# Reshaping an antibody against the helices and loops of a utrophin-like protein

The antibody Fv in this run covered a patch of helix edges and loops on a utrophin-like protein from Ecdysozoa, possibly a single domain. One loop offered small side chains and exposed backbone, while another was rich in positive charge. All structures and binding outcomes were computational predictions, with no experimental measurements behind them.

Target sequence: QQVDGPSATTLKYQRQKDERVDVQKKTFAKWINSQLEKVTEAPISDLFTDLQDGQKLLVLLEMLCGEKVKPERGKMRVHYLNNVNKALQILEKNNVKLVNISNNDIVDGSPKLTLGLVWSIILHWQVKDVMKDMVSVDNDNNY

Starting antibody: VH: EVQLQQSGTVLARPGTSVKMSCKASGYTFTKYFIHWVKQRPGQGLEWIGSIYPGNGDTNYKQKFKGKAKLTAVTSASTAYMEVNSLTNEDSAVYYCTRFDSYSGLDYWGQGTLVTVSA VL: DIQMTQTTSSLSASLGDRVTIGCRASQDTRMRLNWYQQKPDGAVRLLIYYIDDLQSGVPSRFSGSGSGTHFSLTISNLEQEDIGTYFCHQSLTRPQTFGSGTKLEIK

In silico complex, binder last:
Amino acid sequence: QQVDGPSATTLKYQRQKDERVDVQKKTFAKWINSQLEKVTEAPISDLFTDLQDGQKLLVLLEMLCGEKVKPERGKMRVHYLNNVNKALQILEKNNVKLVNISNNDIVDGSPKLTLGLVWSIILHWQVKDVMKDMVSVDNDNNY
Amino acid sequence: EVQLQQSGTVLARPGTSVKMSCKASGYTFTKYFIHWVKQRPGQGLEWIGSIYPGNGDTNYKQKFKGKAKLTAVTSASTAYMEVNSLTNEDSAVYYCTRFDSYSGLDYWGQGTLVTVSA
Amino acid sequence: DIQMTQTTSSLSASLGDRVTIGCRASQDTRMRLNWYQQKPDGAVRLLIYYIDDLQSGVPSRFSGSGSGTHFSLTISNLEQEDIGTYFCHQSLTRPQTFGSGTKLEIK
Repeated sequence: QQVDGPSATTLKYQRQKDERVDVQKKTFAKWINSQLEKVTEAPISDLFTDLQDGQKLLVLLEMLCGEKVKPERGKMRVHYLNNVNKALQILEKNNVKLVNISNNDIVDGSPKLTLGLVWSIILHWQVKDVMKDMVSVDNDNNY
Repeated sequence: EVQLQQSGTVLARPGTSVKMSCKASGYTFTKYFIHWVKQRPGQGLEWIGSIYPGNGDTNYKQKFKGKAKLTAVTSASTAYMEVNSLTNEDSAVYYCTRFDSYSGLDYWGQGTLVTVSA
Repeated sequence: DIQMTQTTSSLSASLGDRVTIGCRASQDTRMRLNWYQQKPDGAVRLLIYYIDDLQSGVPSRFSGSGSGTHFSLTISNLEQEDIGTYFCHQSLTRPQTFGSGTKLEIK
């Protein structure tokens, strides 16, 4: 039995992984921006940096579940940690299971954990939307 | 010290166009919306539309679609509004202002007076 | 569209008075309710945002209150420089909308 061990094979797998992360990053940002636009919130361009201060997450969660939380507007790491912690608490309240994701991970811009967090949000609320919106009226004026 | 500096007073004839500018300083221009607001003499404030300089996306109040055009030049930190097919109803002061979803229209330009002579 | 109503178009008060200006929204603004001052020369500035947060550089005699669809701007200890027109504004949805304004004059 031969295992592909050449460095060229390893580079191909890494390139494919990077491309998949990039596609997920852009797709998730686009989904988030569709929600943020409804309340005239500025869009994100880089998922891993633009969620670090927690403010976009709090706006997103207000849109999704109605929880009104005033974000901390300071620029210190503690403000970012507090905002993301508030977001994680809202997610727990809404029964979104997050495995091994801390506020530090999001503030640090961890690609894997940021993607995992956002995916959990999308999955939870897209499933919920399908169940509630089977007879909903399309409203194109909500931008 | 966020500042929005608008271009000067315009005297225009009906049927022509005017393009006014709004130069931003003191903040990252591409990270905030610029909104435009109209005020006719003796009247209140009316929202025209917005542009996000970071990606160029625009939104307009329905009555201003096709009437106003919002653009931005990020290298110059400057937003522009062009109003076409001028009539007397377009005589107004036009404000540019920076928008943040939490703090609203937090910094305002001084306004550009446009007078359309009949 | 969310309509903003300021029923009082003008208000006259004496120096030192406490003045309250009301504003009503046709729909819940989800706290995206702001107040602006327009000076007689046309200059506009933000006073209060997110219902009750005071903008940097605005005197603490200005305050906001309210919830849902009913809001107030209060000016305590009225000063001469407070002459102008006051607008409420909803920033939740497009088109963003303003109240018609309340002109404040000193007796």

Numbering is sequential along each chain, and residues without a VH or VL label belong to the target. Initially, VH F33, Y52, F99 and S101 and the third VL loop met the stretch from V39 to P43. VL R30 and R32 paired with helical E62, while aspartates from both chains met K68, K70 and R73.

## Design 1

VH D57K, VL I51E and VL T93I together gave a predicted gain over the starting antibody. In CDR-H2, the aspartate had lacked a steady partner, whereas the lysine formed a salt bridge with E37. VL 51 made no stable contact before or after, and VL 93 only grazed K38 and T40 in either form. The new charge pair was the likeliest contributor, though it was not tested alone. All three substitutions were carried forward in the current lead.

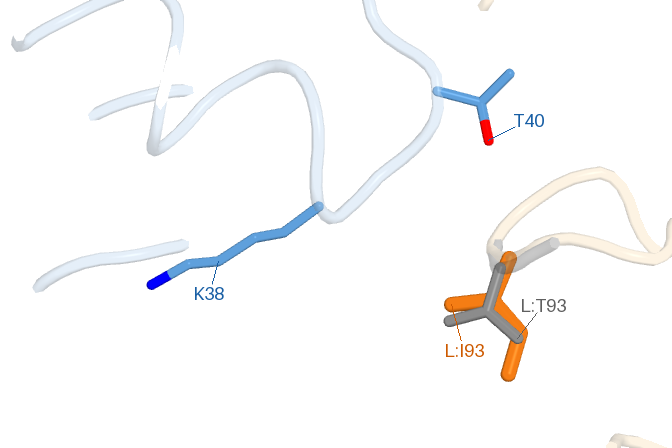
VL T93I beside K38 and T40, with the old side chain gray, the new one orange and target residues blue. The close-ups each come from a single predicted structure, whose polar contacts are dashed; some don't hold up in repeat predictions, and the text doesn't count them.

## Design 2

With VL R32K and VL S91A, the design underperformed the current lead in silico. The CDR-L1 lysine kept the charge but lost arginine's salt bridge with E62, and neighboring VL R30 lost its own. Arginine's longer reach and broad guanidinium group may have been needed here. VL A91 gained a backbone hydrogen bond to T40, evidently too little to compensate.

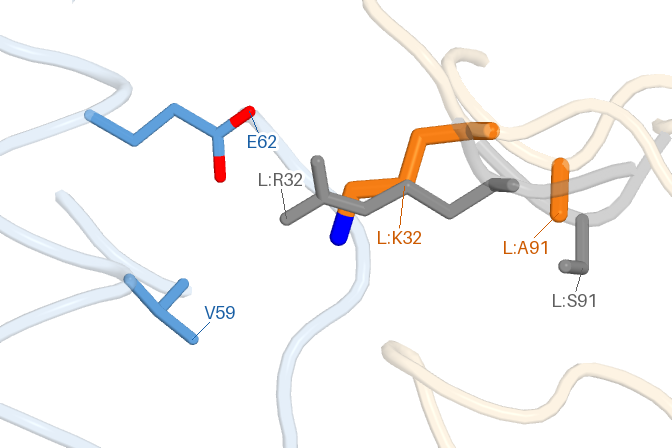
VL S91A and VL R32K, shown with target V59 and E62.

## Design 3

Combining VH F99Y with VL R32N produced a large predicted loss. No reliable binding pose emerged, so the new contacts could not be read. Previously, VH F99 in CDR-H3 had rested against T40 and VL R32 had paired with E62. Asparagine could not supply that charge pair, but the added tyrosine hydroxyl might also have interfered.

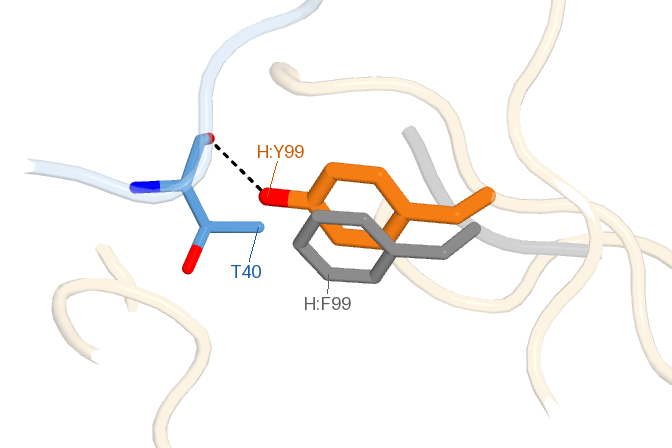
VH F99Y and target T40.

## Design 4

The design carrying VL D28Y, Y50M and D53M was far inferior by the score. Both aspartates had formed salt bridges, VL D28 with K68 and VL D53 with K70. Their replacements were neutral: the tyrosine found no steady partner, and the methionine merely lay against K70. VL M50 gave up the ring's contact with K70 and only brushed E62. Removing acids opposite a basic loop was a plausible cost, compounded by VL R30 losing its bridge to E62.

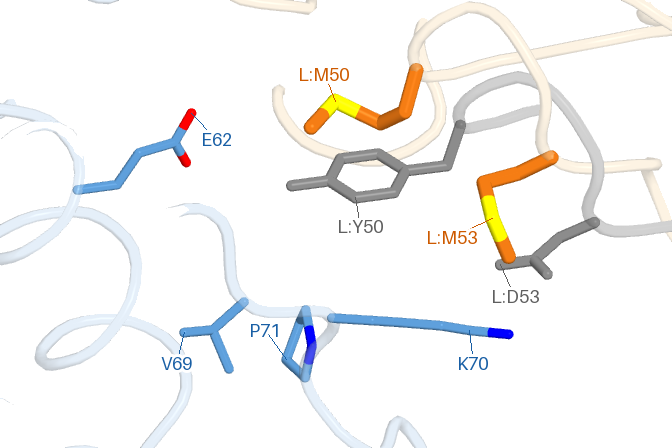
VL Y50M and VL D53M with target E62, V69, K70 and P71.

## Design 5

A predicted loss followed VH D100N, VH S101T and VL Y50I. Neutralizing VH D100 in CDR-H3 removed its salt bridge with R73. VH T101 preserved the hydrogen bond to E41 and added one to the T40 backbone, while VL I50 stayed against K70 and bonded to it through its main chain. The missing charge pair may have outweighed those additions.

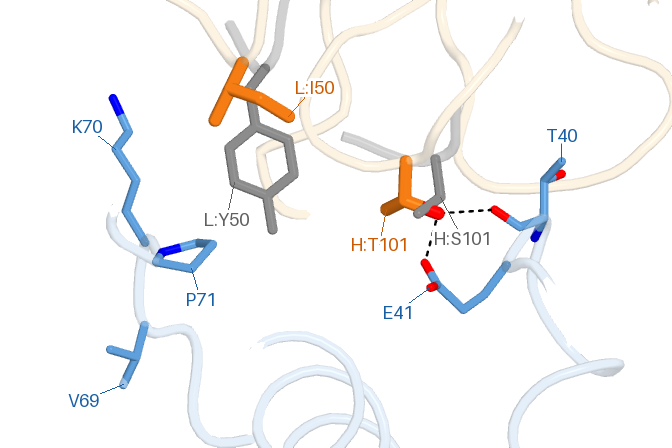
VH S101T and VL Y50I with target T40, E41, V69, K70 and P71.

## Design 6

VH F33Y, VH Y102Q and VL R30K made the design inferior by the score. In CDR-H1, the VH 33 ring kept A42 but traded E41 for T40. Glutamine at VH 102 retained P71 and lost R73, against which a flat tyrosine ring could lie. VL K30 barely reached E62 or K68, surrendering arginine's salt bridge and backbone hydrogen bond to E62. As at VL 32, lysine did not reproduce arginine's contacts.

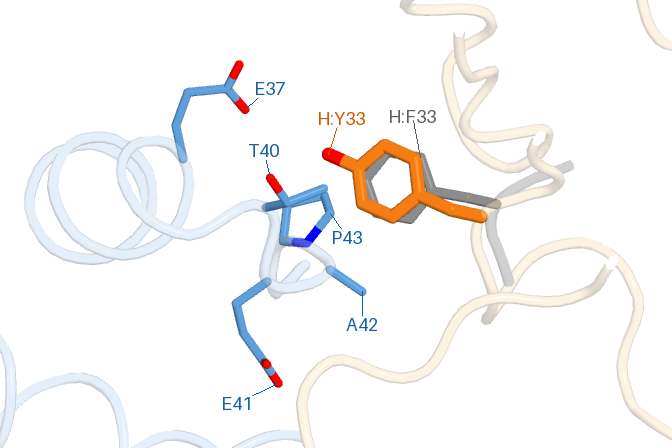
VH F33Y with target E37, T40, E41, A42 and P43.

## Design 7

The pair VL M31G and VL R94Y outperformed the current lead in silico. Glycine abandoned methionine's packing against K68 and K70. In CDR-L3, tyrosine exchanged arginine's salt bridge and backbone hydrogen bond with E37 for contact with T40, and VL D28 also lost its bridge to K68.

Those losses did not explain the gain, but neighboring rings offered a clue. VL Y50 now lay against K68 and bonded to the V69 backbone, and VH Y102 reached K70. Removing the methionine may have let the tyrosines settle onto this loop. Both substitutions entered the current lead.

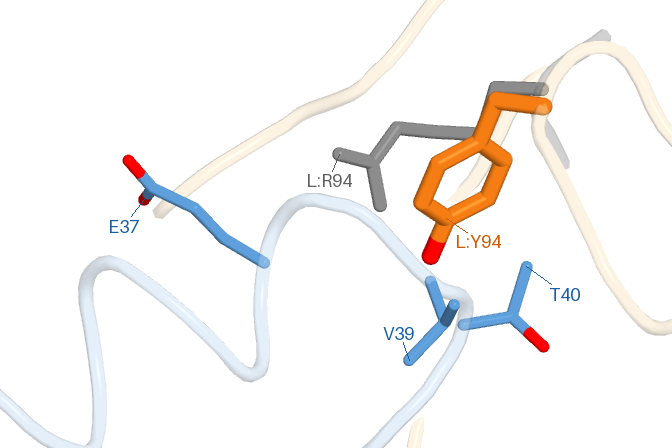
VL R94Y with target E37, V39 and T40.

## Design 8

Introducing VH F33E, S101D and Y102G brought a large predicted loss. VH D101 put a negative charge beside E41, where serine had formed a hydrogen bond. VH E33 barely grazed E41 and A42, the ring's former partners, and VH G102 relinquished the broad contact across K70, P71 and R73. Charge repulsion and lost aromatic surface probably both counted, despite a new bridge from VH D100 to K75.

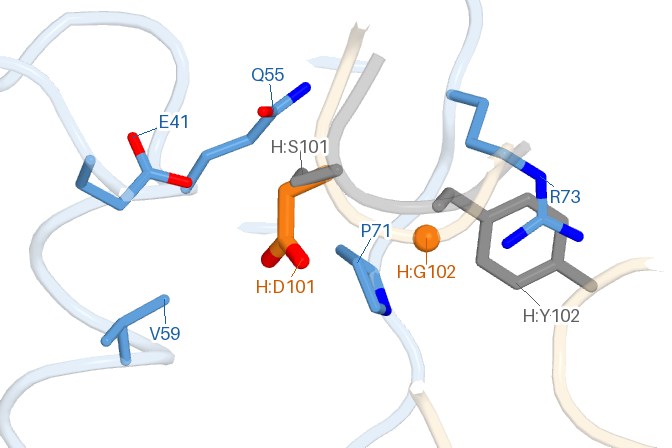
VH S101D and VH Y102G with target E41, Q55, V59, P71 and R73, the old binder laid onto the new pose.

## Design 9

With VH Y52I, VH S101N and VL R30Y, the design underperformed badly in silico. Isoleucine touched P43 but no longer covered A42 as the CDR-H2 ring had. VH N101 hydrogen-bonded to T40 instead of E41. VL Y30 lay against G66, leaving arginine's site on E62, and VL Y50 lost K68. With several contacts displaced, no single cause stood out.

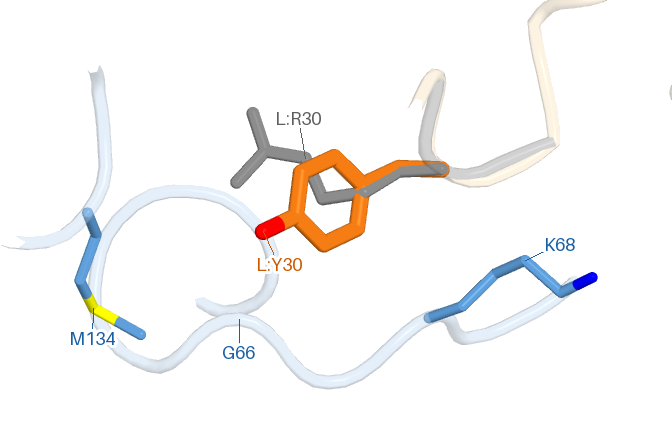
VL R30Y with target G66, K68 and M134, the old binder laid onto the new pose.

## Design 10

VH F33W with VH Y102S registered a predicted loss. The larger VH 33 ring covered A42 and P43 instead of E41 and A42. Serine kept contact with R73 but not K70 or P71. The VH D100 bridge to R73 also disappeared, as did a backbone hydrogen bond from VL L92 to T40, suggesting a disturbance on both loops.

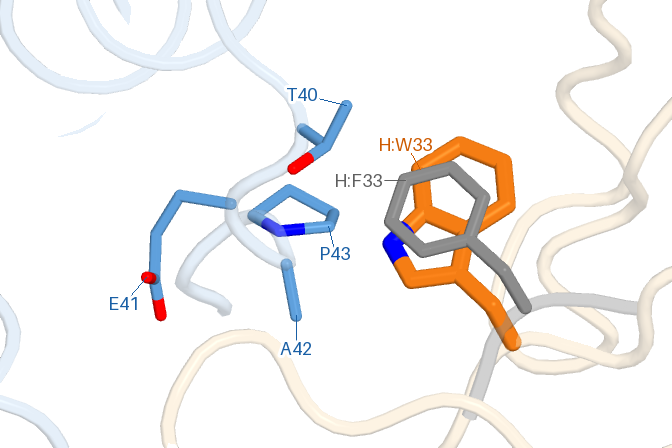
VH F33W with target T40, E41, A42 and P43.

## Design 11

Set against the current lead, the combination of VH F33W, VL D53K and VL L92I was much inferior by the score. Reversing the charge at VL 53 in CDR-L2 replaced a salt bridge with a positive charge close to K70, a likely penalty. VL I92 still touched V39 but lost leucine's backbone hydrogen bonds with T40, perhaps because branching near the main chain altered the loop. VH W33 retained only A42.

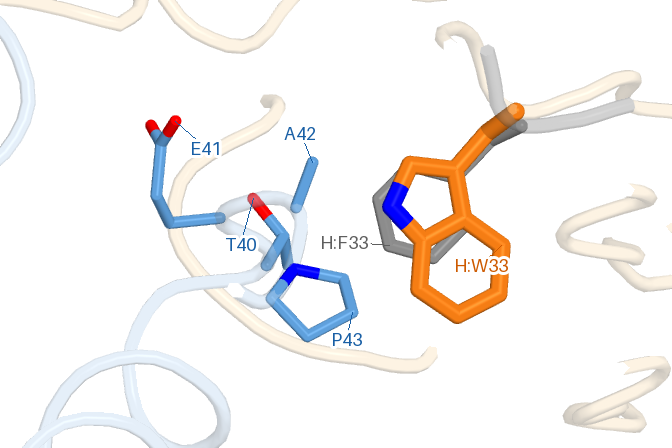
VH F33W, shown against target T40, E41, A42 and P43.

## Design 12

The design with VH F33M and VL R30N underperformed in silico. Methionine held A42 but lost E41, and the short, neutral asparagine scarcely reached E62, where arginine had rested. VH S101 also stopped packing against E41, and VH Y102 against R73. The interface appeared to have loosened at several points.

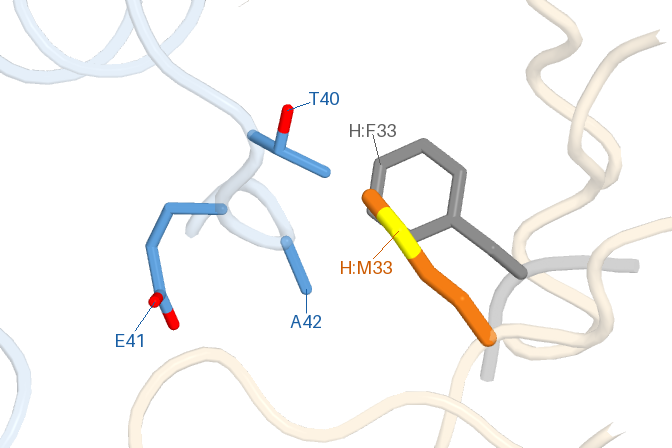
VH F33M with target T40, E41 and A42.

## Design 13

Substituting VH Y102N and VL Y50M led to a large predicted loss. Asparagine kept P71 and hydrogen-bonded to Q55 but left K70 and R73. Methionine held K70 while losing K68 and the bond to the V69 backbone. The VH D100 bridge to R73 vanished too. New contacts from VL Y49 to R73 and VH K31 to D50 apparently could not replace the rings' coverage of the basic loop.

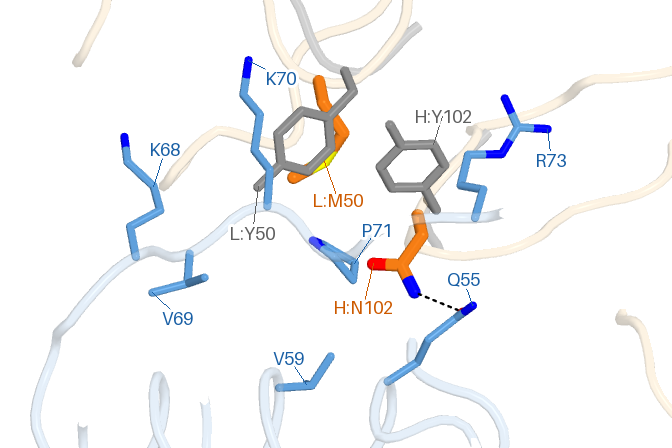
VH Y102N and VL Y50M with target Q55, V59, K68, V69, K70, P71 and R73.

## Design 14

VL Y94R and VL Q96V yielded a design superior by the score. The restored arginine kept tyrosine's contact with T40 and added hydrogen bonds to the E37 and V39 backbones, whose carbonyls suit its donors. Valine largely withdrew from T40, where glutamine had packed, and VH S101 gained contact there. The smaller residue may have made room, although the two effects were not separated. Both substitutions were kept.

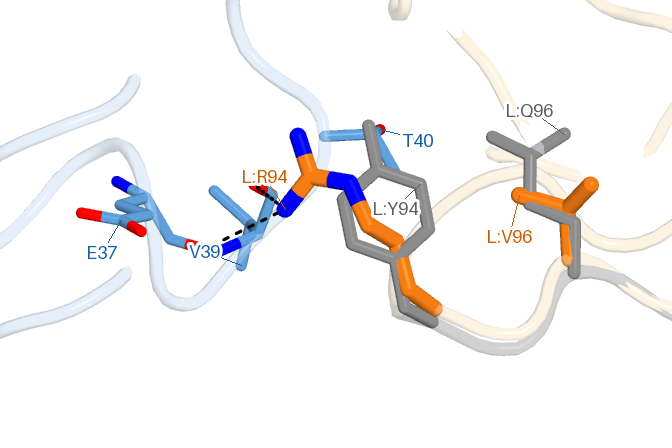
VL Y94R and VL Q96V with target E37, V39 and T40.

## What the predictions favor on this target

Design 14 was the best overall, with a confidently modelled interface and a large predicted gain over the start. It carried VH D57K and VL M31G, I51E, T93I and Q96V, with the original arginine at VL 94.

Final antibody: VH: EVQLQQSGTVLARPGTSVKMSCKASGYTFTKYFIHWVKQRPGQGLEWIGSIYPGNGKTNYKQKFKGKAKLTAVTSASTAYMEVNSLTNEDSAVYYCTRFDSYSGLDYWGQGTLVTVSA VL: DIQMTQTTSSLSASLGDRVTIGCRASQDTRGRLNWYQQKPDGAVRLLIYYEDDLQSGVPSRFSGSGSGTHFSLTISNLEQEDIGTYFCHQSLIRPVTFGSGTKLEIK

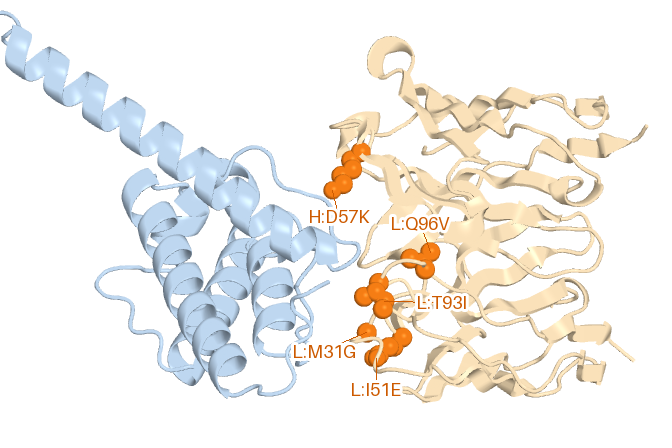
The whole final complex, with the target pale blue, the binder pale orange and side chains that differ from the start as orange spheres.

The predictions favored matched charges: VH K57 opposite E37, arginines at VL 30 and 32 by E62, and acids at VL 53 and VH 100 facing K70 and R73. VL E51, initially without a partner, ended up paired with K68. Tyrosines at VL 50 and VH 102 covered that basic loop, with glycine at VL 31 possibly giving them room.

Along V39 to P43, the models preferred aromatic rings at VH F33, Y52 and F99, a small neutral hydrogen-bonding residue in VH S101, and backbone recognition through VL S91, L92 and R94, accompanied by a compact VL V96.

They argued against placing like charges near E41 or K70, neutralizing the acids facing K70 and R73, swapping the E62 arginines even for lysine, and removing the tyrosines on the basic loop. Because substitutions always came in groups, these preferences remained inferences about individual positions.